# Side-chain swaps in a minibinder against a DUF2384 protein

The target was a DUF2384 domain-containing protein from Cytophagales, possibly one domain of it: MNTIVSIPAAAATGMQFVQQVRTGLPTAEAQRQVRQLAVELDLTLGDMSGILATAERTFARQLSADKALALNKSQAERLLLLQLLAAHGLAVFEDQGKFNRWLRRPLPVLQQQSPLQLLDTVTGFRVVDQLLGRMEHGVYS

The starting design was a 71-residue minibinder: DILPRRLRFDVELLRLVKRRAEESENGEEELEEAIERAARAFREGAENSVTLRGESISEEEIVSKLRSLLS

Predicted complex (target, then binder):
Amino acid sequence: MNTIVSIPAAAATGMQFVQQVRTGLPTAEAQRQVRQLAVELDLTLGDMSGILATAERTFARQLSADKALALNKSQAERLLLLQLLAAHGLAVFEDQGKFNRWLRRPLPVLQQQSPLQLLDTVTGFRVVDQLLGRMEHGVYS
Amino acid sequence: DILPRRLRFDVELLRLVKRRAEESENGEEELEEAIERAARAFREGAENSVTLRGESISEEEIVSKLRSLLS
Repeated sequence: MNTIVSIPAAAATGMQFVQQVRTGLPTAEAQRQVRQLAVELDLTLGDMSGILATAERTFARQLSADKALALNKSQAERLLLLQLLAAHGLAVFEDQGKFNRWLRRPLPVLQQQSPLQLLDTVTGFRVVDQLLGRMEHGVYS
Repeated sequence: DILPRRLRFDVELLRLVKRRAEESENGEEELEEAIERAARAFREGAENSVTLRGESISEEEIVSKLRSLLS
């Protein structure tokens, strides 16, 4: 029906992240998570800024200021969505490189857009996650 | 050979920092600190990365590569 996530730690991390956004997210932790996801998913600055719905130059200033600036709530929520999607994709493909290549592959079901191109909207995250769910349960999609 | 590609995020970020540093009296020091922070963040991310796990990449090697890619 909906996606069955085989990684409960991702769900626990998600609730922990939501609580941090509501009570205050440590800037250093958020910055580390941005960098870790960029490395794992082979994302450029442009990719990540688009995913976080922030202009590239604004995002660069946010990341590089002498006193690193906190992510706003929208950025923090999108970062959480990306973490969850990355965990789901790795679980489906069982290979980070395969998932990363799939993220960049134009797909007919997406009108020849790549999954990565869709991640600049919350709806796009939902569409891509549903597609991963269908792949995970392909016989009964 | 994969290191320059995996460093694209940080190179793009540091190019913007370098441009701002050229307009600042303390810009060179600020750029060097930014390079060191980026290298440390990258190494920490790589140690936990499935795609880079098992590769021994020192922070000094990453700093050297970042400087090369920025020039």

The site was mostly helical. On the target, A38, V39, L45, M48, A60 and L63 offered nonpolar surface among charged residues such as R35, D42, E56, R57 and R61. The binder laid its first helix across this surface, with further contacts from its second helix and a loop.

All structures and binding effects described here were predicted, and none was measured. Each design made one swap in the parent, meaning the best design up to that point.

## 1. E to H at position 30

Grafting E to H at position 30 onto the parent left its predicted grip on the target about the same. In the binder's second helix, E30 had sat near the target's like-charged D66. Histidine removed that pairing but found no lasting partner, while the binder's F9 picked up the target's L43. The starting design remained the parent.

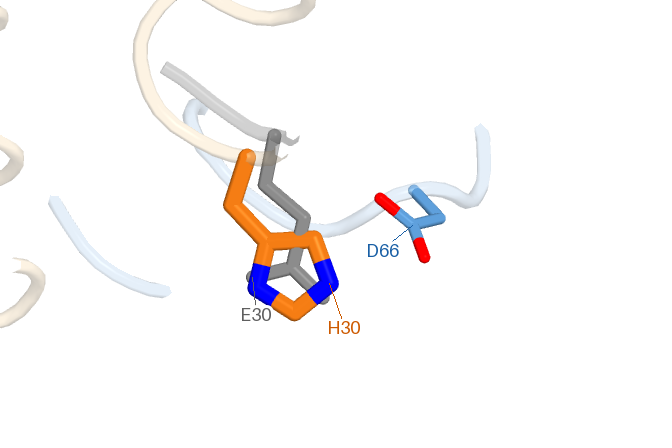
E to H at position 30 beside the target's D66, with the old side chain gray, the new one orange and target residues blue. Only one of the repeated predictions is pictured each time, with dashes for its possible hydrogen bonds; the text goes by what most predictions agree on, which may be fewer bonds.

## 2. E to Q at position 12

With E to Q at position 12, the design was predicted to bind about as strongly as the parent. Both side chains at this first-helix position lay against the target's L45 and hydrogen-bonded to its backbone, but glutamine avoided placing a negative charge near the target's E56. Elsewhere, the binder's N48 and V50 gained contacts with the target's Q36 and L90, while its R6 lost a salt bridge to D42. The swap was not kept.

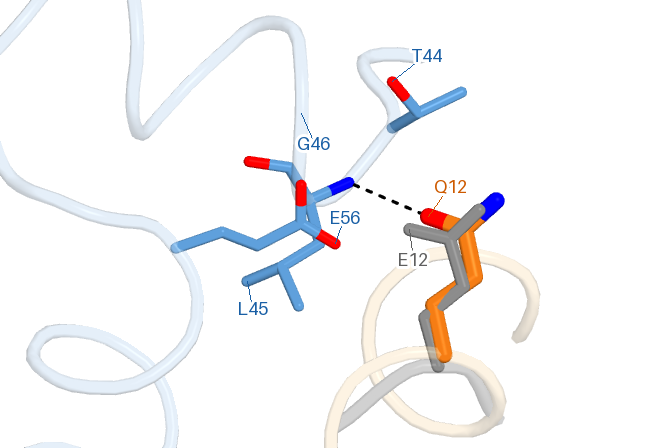
E to Q at position 12, with the target's T44, L45, G46 and E56.

## 3. F to M at position 9

F to M at position 9 appeared to impair predicted binding. From the first helix, F9 had nestled among the target's R35, A38, T44, L45, M48 and L63. The methionine design could not be placed reliably on the target and was dropped. Methionine is hydrophobic but slender and flexible, so it probably filled this pocket less well than a rigid ring.

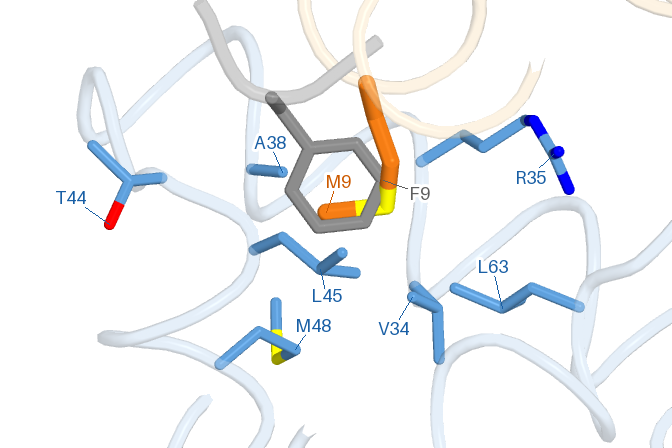
F to M at position 9, among the target's V34, R35, A38, T44, L45, M48 and L63.

## 4. E to A at position 28

Introducing E to A at position 28 made little difference to the modelled grip. Neither residue at this second-helix position held a persistent contact with the target, and the parent stood.

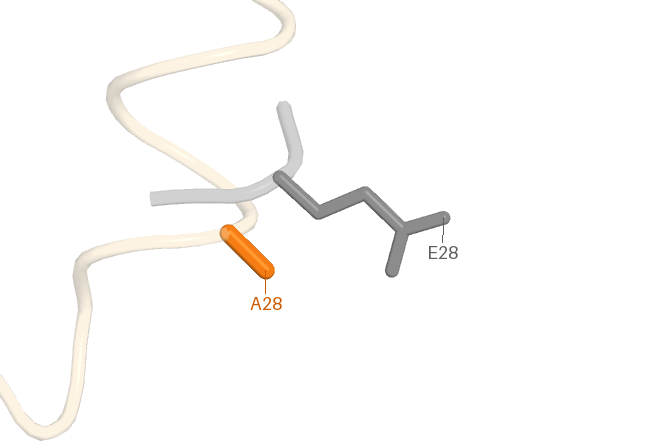
E to A at position 28, with no target residue near enough to draw.

## 5. L to F at position 13

The design carrying L to F at position 13 was expected to bind less strongly than the parent. One helical turn from F9, the binder's L13 had rested against the target's A60 and L63. With phenylalanine, the arrangement of the complex became uncertain. The ring may have been too bulky for a space that suited leucine, which was retained.

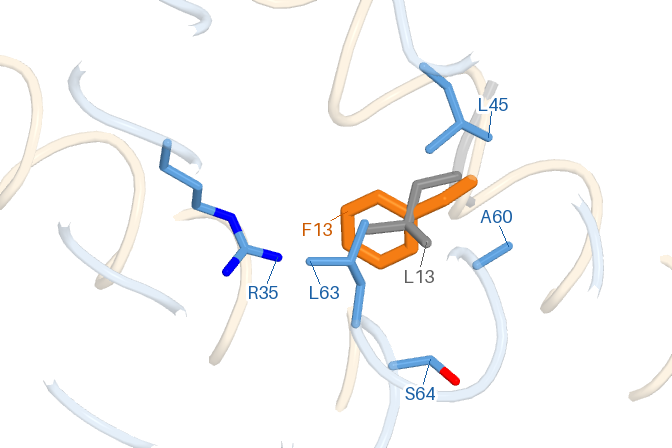
L to F at position 13, with the target's R35, L45, A60, L63 and S64.

## 6. F to Q at position 9

F to Q at position 9 appeared to weaken predicted binding greatly. No dependable binding mode emerged to replace the one with F9 in its pocket. Glutamine gave up the ring and brought a polar amide, which is costly to bury without hydrogen-bond partners. That could explain why it fared worse than methionine, and F9 stayed.

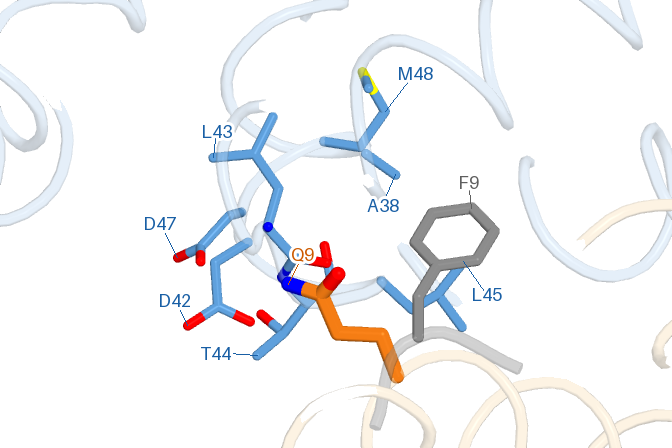
F to Q at position 9, laid onto the parent's pose, with the target's A38, D42, L43, T44, L45, D47 and M48.

## 7. E to L at position 44

Placing E to L at position 44 in the parent left its computed grip essentially unchanged. Glutamate and leucine alike only grazed the target's R32 from the second helix, probably too lightly for their chemistry to matter. The binder's S49 gained a contact with the target's E40, but the swap was not adopted.

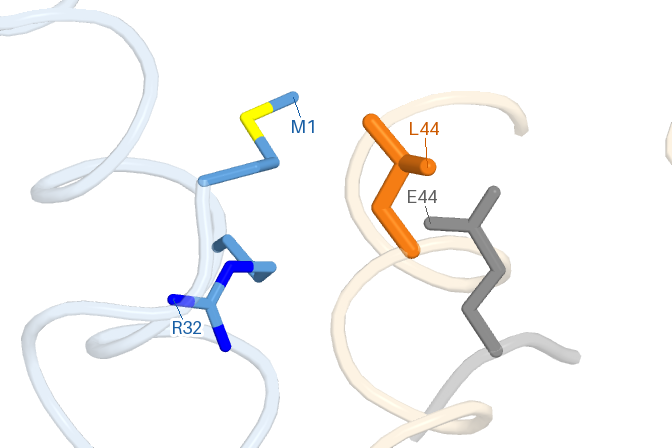
E to L at position 44, with the target's M1 and R32.

## 8. A to S at position 38

With A to S at position 38, the design was predicted to bind more strongly, and it became the parent. This second-helix residue only brushed the target's R35, before and after gaining a hydroxyl. Farther along, the binder's N48 formed a backbone hydrogen bond with the target's Q36. That bond had also appeared in design 2 without a net gain, so the contacts did not clearly explain the improvement.

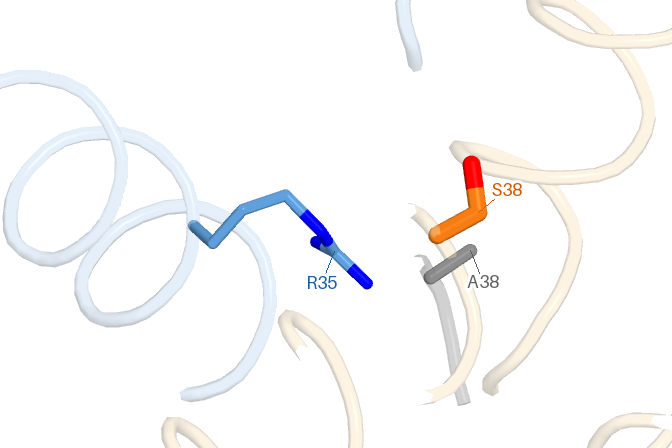
A to S at position 38, beside the target's R35.

## 9. A to S at position 41

A to S at position 41 appeared to have little effect on modelled binding. A turn beyond position 38, serine leaned on the target's R35 as alanine had. Either small side chain seemed to fit, and the parent kept alanine.

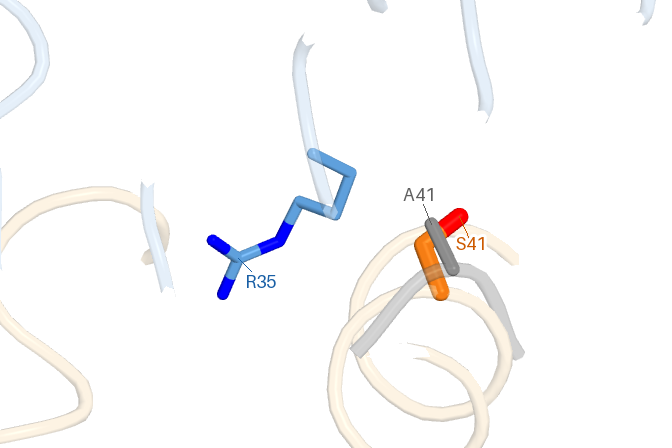
A to S at position 41, beside the target's R35.

## 10. L to H at position 16

Grafting L to H at position 16 onto the parent greatly strengthened its predicted grip. In the first helix, L16 had touched the target's E56 and A60. Histidine kept the A60 contact, lay against R57 and hydrogen-bonded to E56. Its polar ring probably suited this boundary between nonpolar and charged surface, where leucine could offer no side-chain hydrogen bond.

The gain came even though the binder's R37 lost a salt bridge to the target's D66, and its N48 lost the bond to Q36. This design became the parent.

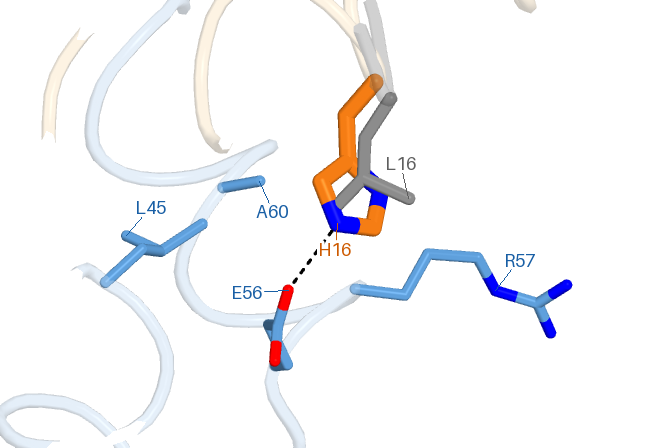
L to H at position 16, with the target's L45, E56, R57 and A60.

## 11. G to A at position 45

The design with G to A at position 45 was computed to bind more strongly than the parent. Glycine, in the second helix, had only skimmed the target's Q36 and V39. Alanine settled against both and made a backbone hydrogen bond with Q36, while the binder's H16 added close contact with E56. The methyl group plausibly filled a small gap, and it may also have steadied the helix, since alanine favors that conformation more than glycine does. The swap was carried forward alongside S38 and H16.

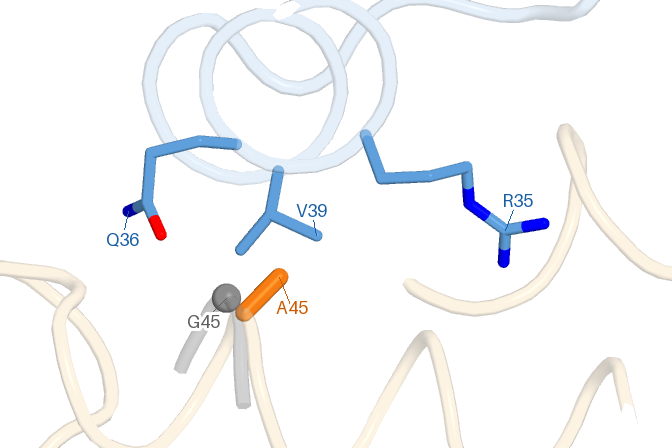
G to A at position 45, with the target's R35, Q36 and V39.

## 12. F to H at position 9

F to H at position 9 appeared to impair predicted binding severely. F9 had still occupied its pocket in the parent, whereas the histidine design found no trustworthy placement and was discarded. Histidine is aromatic, but smaller and more polar than phenylalanine. Taken with methionine and glutamine, this suggested that the pocket needed both the ring's shape and its hydrophobicity.

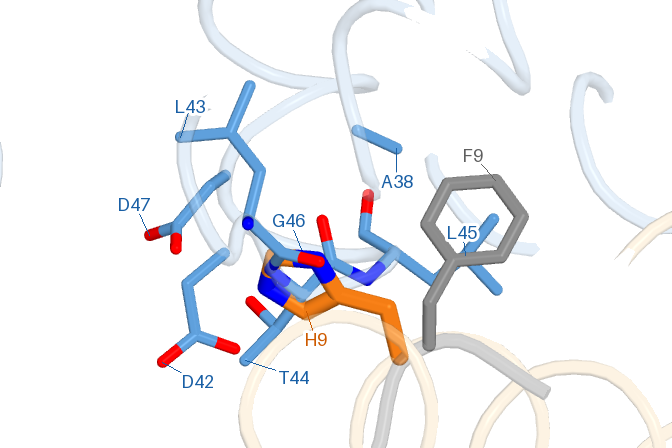
F to H at position 9, laid onto the parent's pose, with the target's A38, D42, L43, T44, L45, G46 and D47.

## 13. E to D at position 12

Introducing E to D at position 12 left the expected grip about where it was. The shorter aspartate still touched the target's L45, but gave up glutamate's hydrogen bonds to the backbone of L45 and G46. It also no longer sat near the like-charged E56, so loss and relief may have offset each other. E12 was retained.

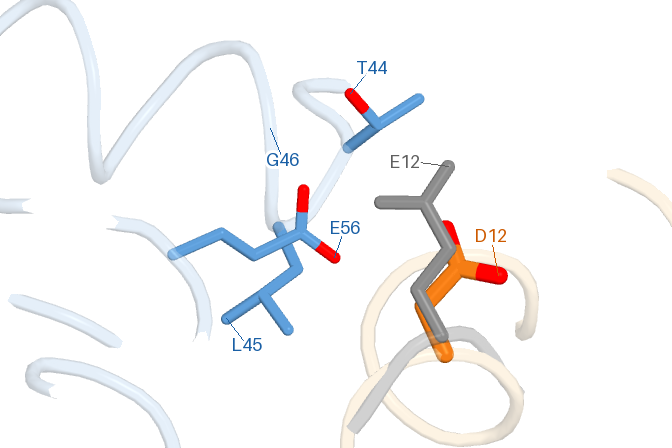
E to D at position 12, with the target's T44, L45, G46 and E56.

## 14. N to K at position 48

With N to K at position 48, the design was predicted to bind about as well as the parent. The binder's N48, in the second helix, had regained its backbone hydrogen bond with the target's Q36. Lysine exchanged it for glancing contacts with R32, Q36 and E40, suggesting that the bond was dispensable. The parent was unchanged.

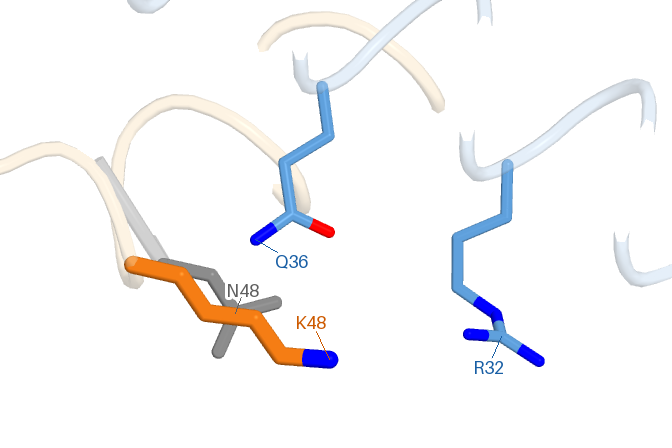
N to K at position 48, with the target's R32 and Q36.

## 15. T to V at position 51

T to V at position 51 appeared to leave computed binding much the same. Valine, similar in shape to threonine, preserved this loop residue's contact with the target's Q96 and added a backbone hydrogen bond with E40. Meanwhile the binder's H16 ceased to press against E56. The swap was not carried forward.

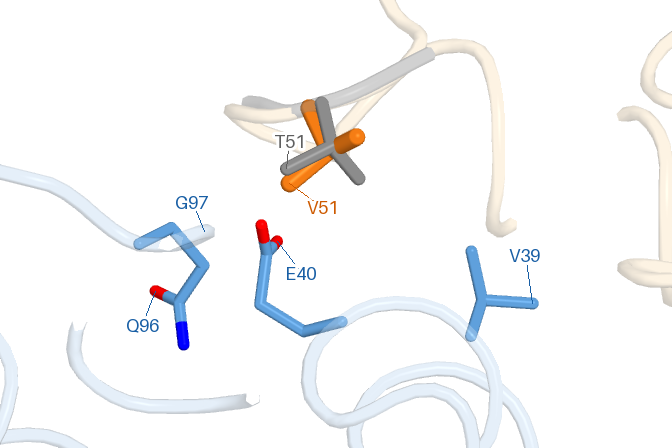
T to V at position 51, with the target's V39, E40, Q96 and G97.

## 16. A to V at position 21

Placing A to V at position 21 in the parent scarcely altered its predicted grip. Neither side chain at this first-helix position engaged the target consistently, and alanine stayed.

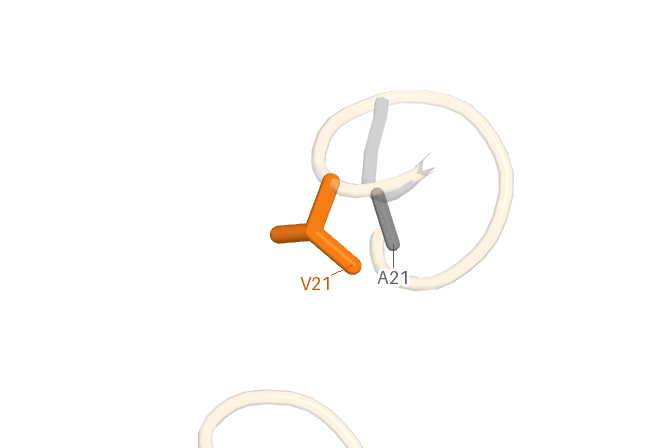
A to V at position 21, with no target residue near enough to draw.

## 17. E to D at position 44

The design bearing E to D at position 44 was expected to bind about as strongly as the parent. Both acids made only faint contact with the target's Q36. As with leucine earlier, this peripheral position seemed indifferent to the swap, which was not kept.

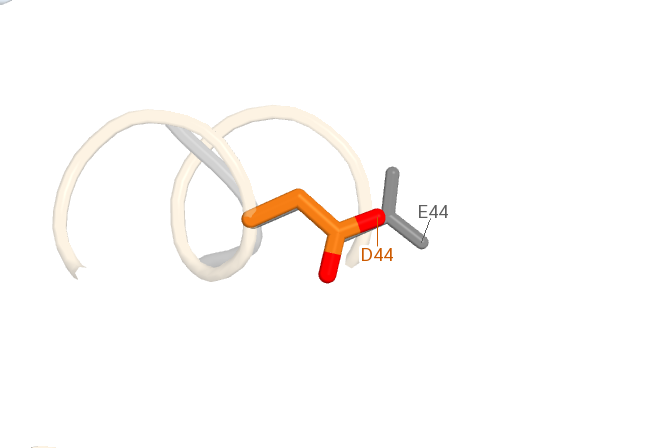
E to D at position 44, with no target residue near enough to draw.

## What the target wants from a binder

The best design overall was design 11, which combined S38, H16 and A45: DILPRRLRFDVELLRHVKRRAEESENGEEELEEAIERSARAFREAAENSVTLRGESISEEEIVSKLRSLLS

It was predicted to bind far more strongly than the starting design, with a confidently modelled interface.

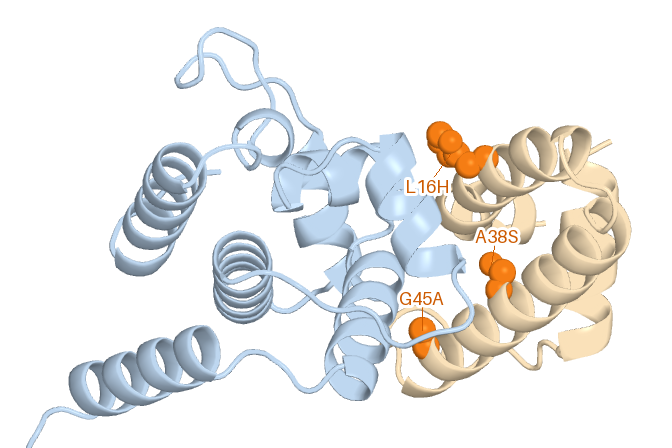
The final complex, with the target pale blue, the binder pale orange and side chains that differ from the start as orange spheres.

The predictions favored a hydrophobic center on the binder's first helix, with phenylalanine at position 9 in the pocket by the target's L45, M48 and L63, and leucine at position 13 against A60 and L63. At the edge of that patch, they favored histidine at position 16, able both to make close contact and to hydrogen-bond with the target's E56. The binder's R6 and R8 formed salt bridges with the target's D42, and its D10 with R35, although no swap tested them.

On the second helix, the predictions favored alanine over glycine at position 45, facing the target's Q36 and V39, and serine at position 38 for reasons that remained unclear. Binder positions 12, 21, 28, 30, 41, 44, 48 and 51 tolerated the swaps tried, and easing like-charge pairings at 12 or 30 brought no evident benefit. The changes to avoid, by these predictions, were a flexible or polar replacement for F9 and a bulky ring in place of L13.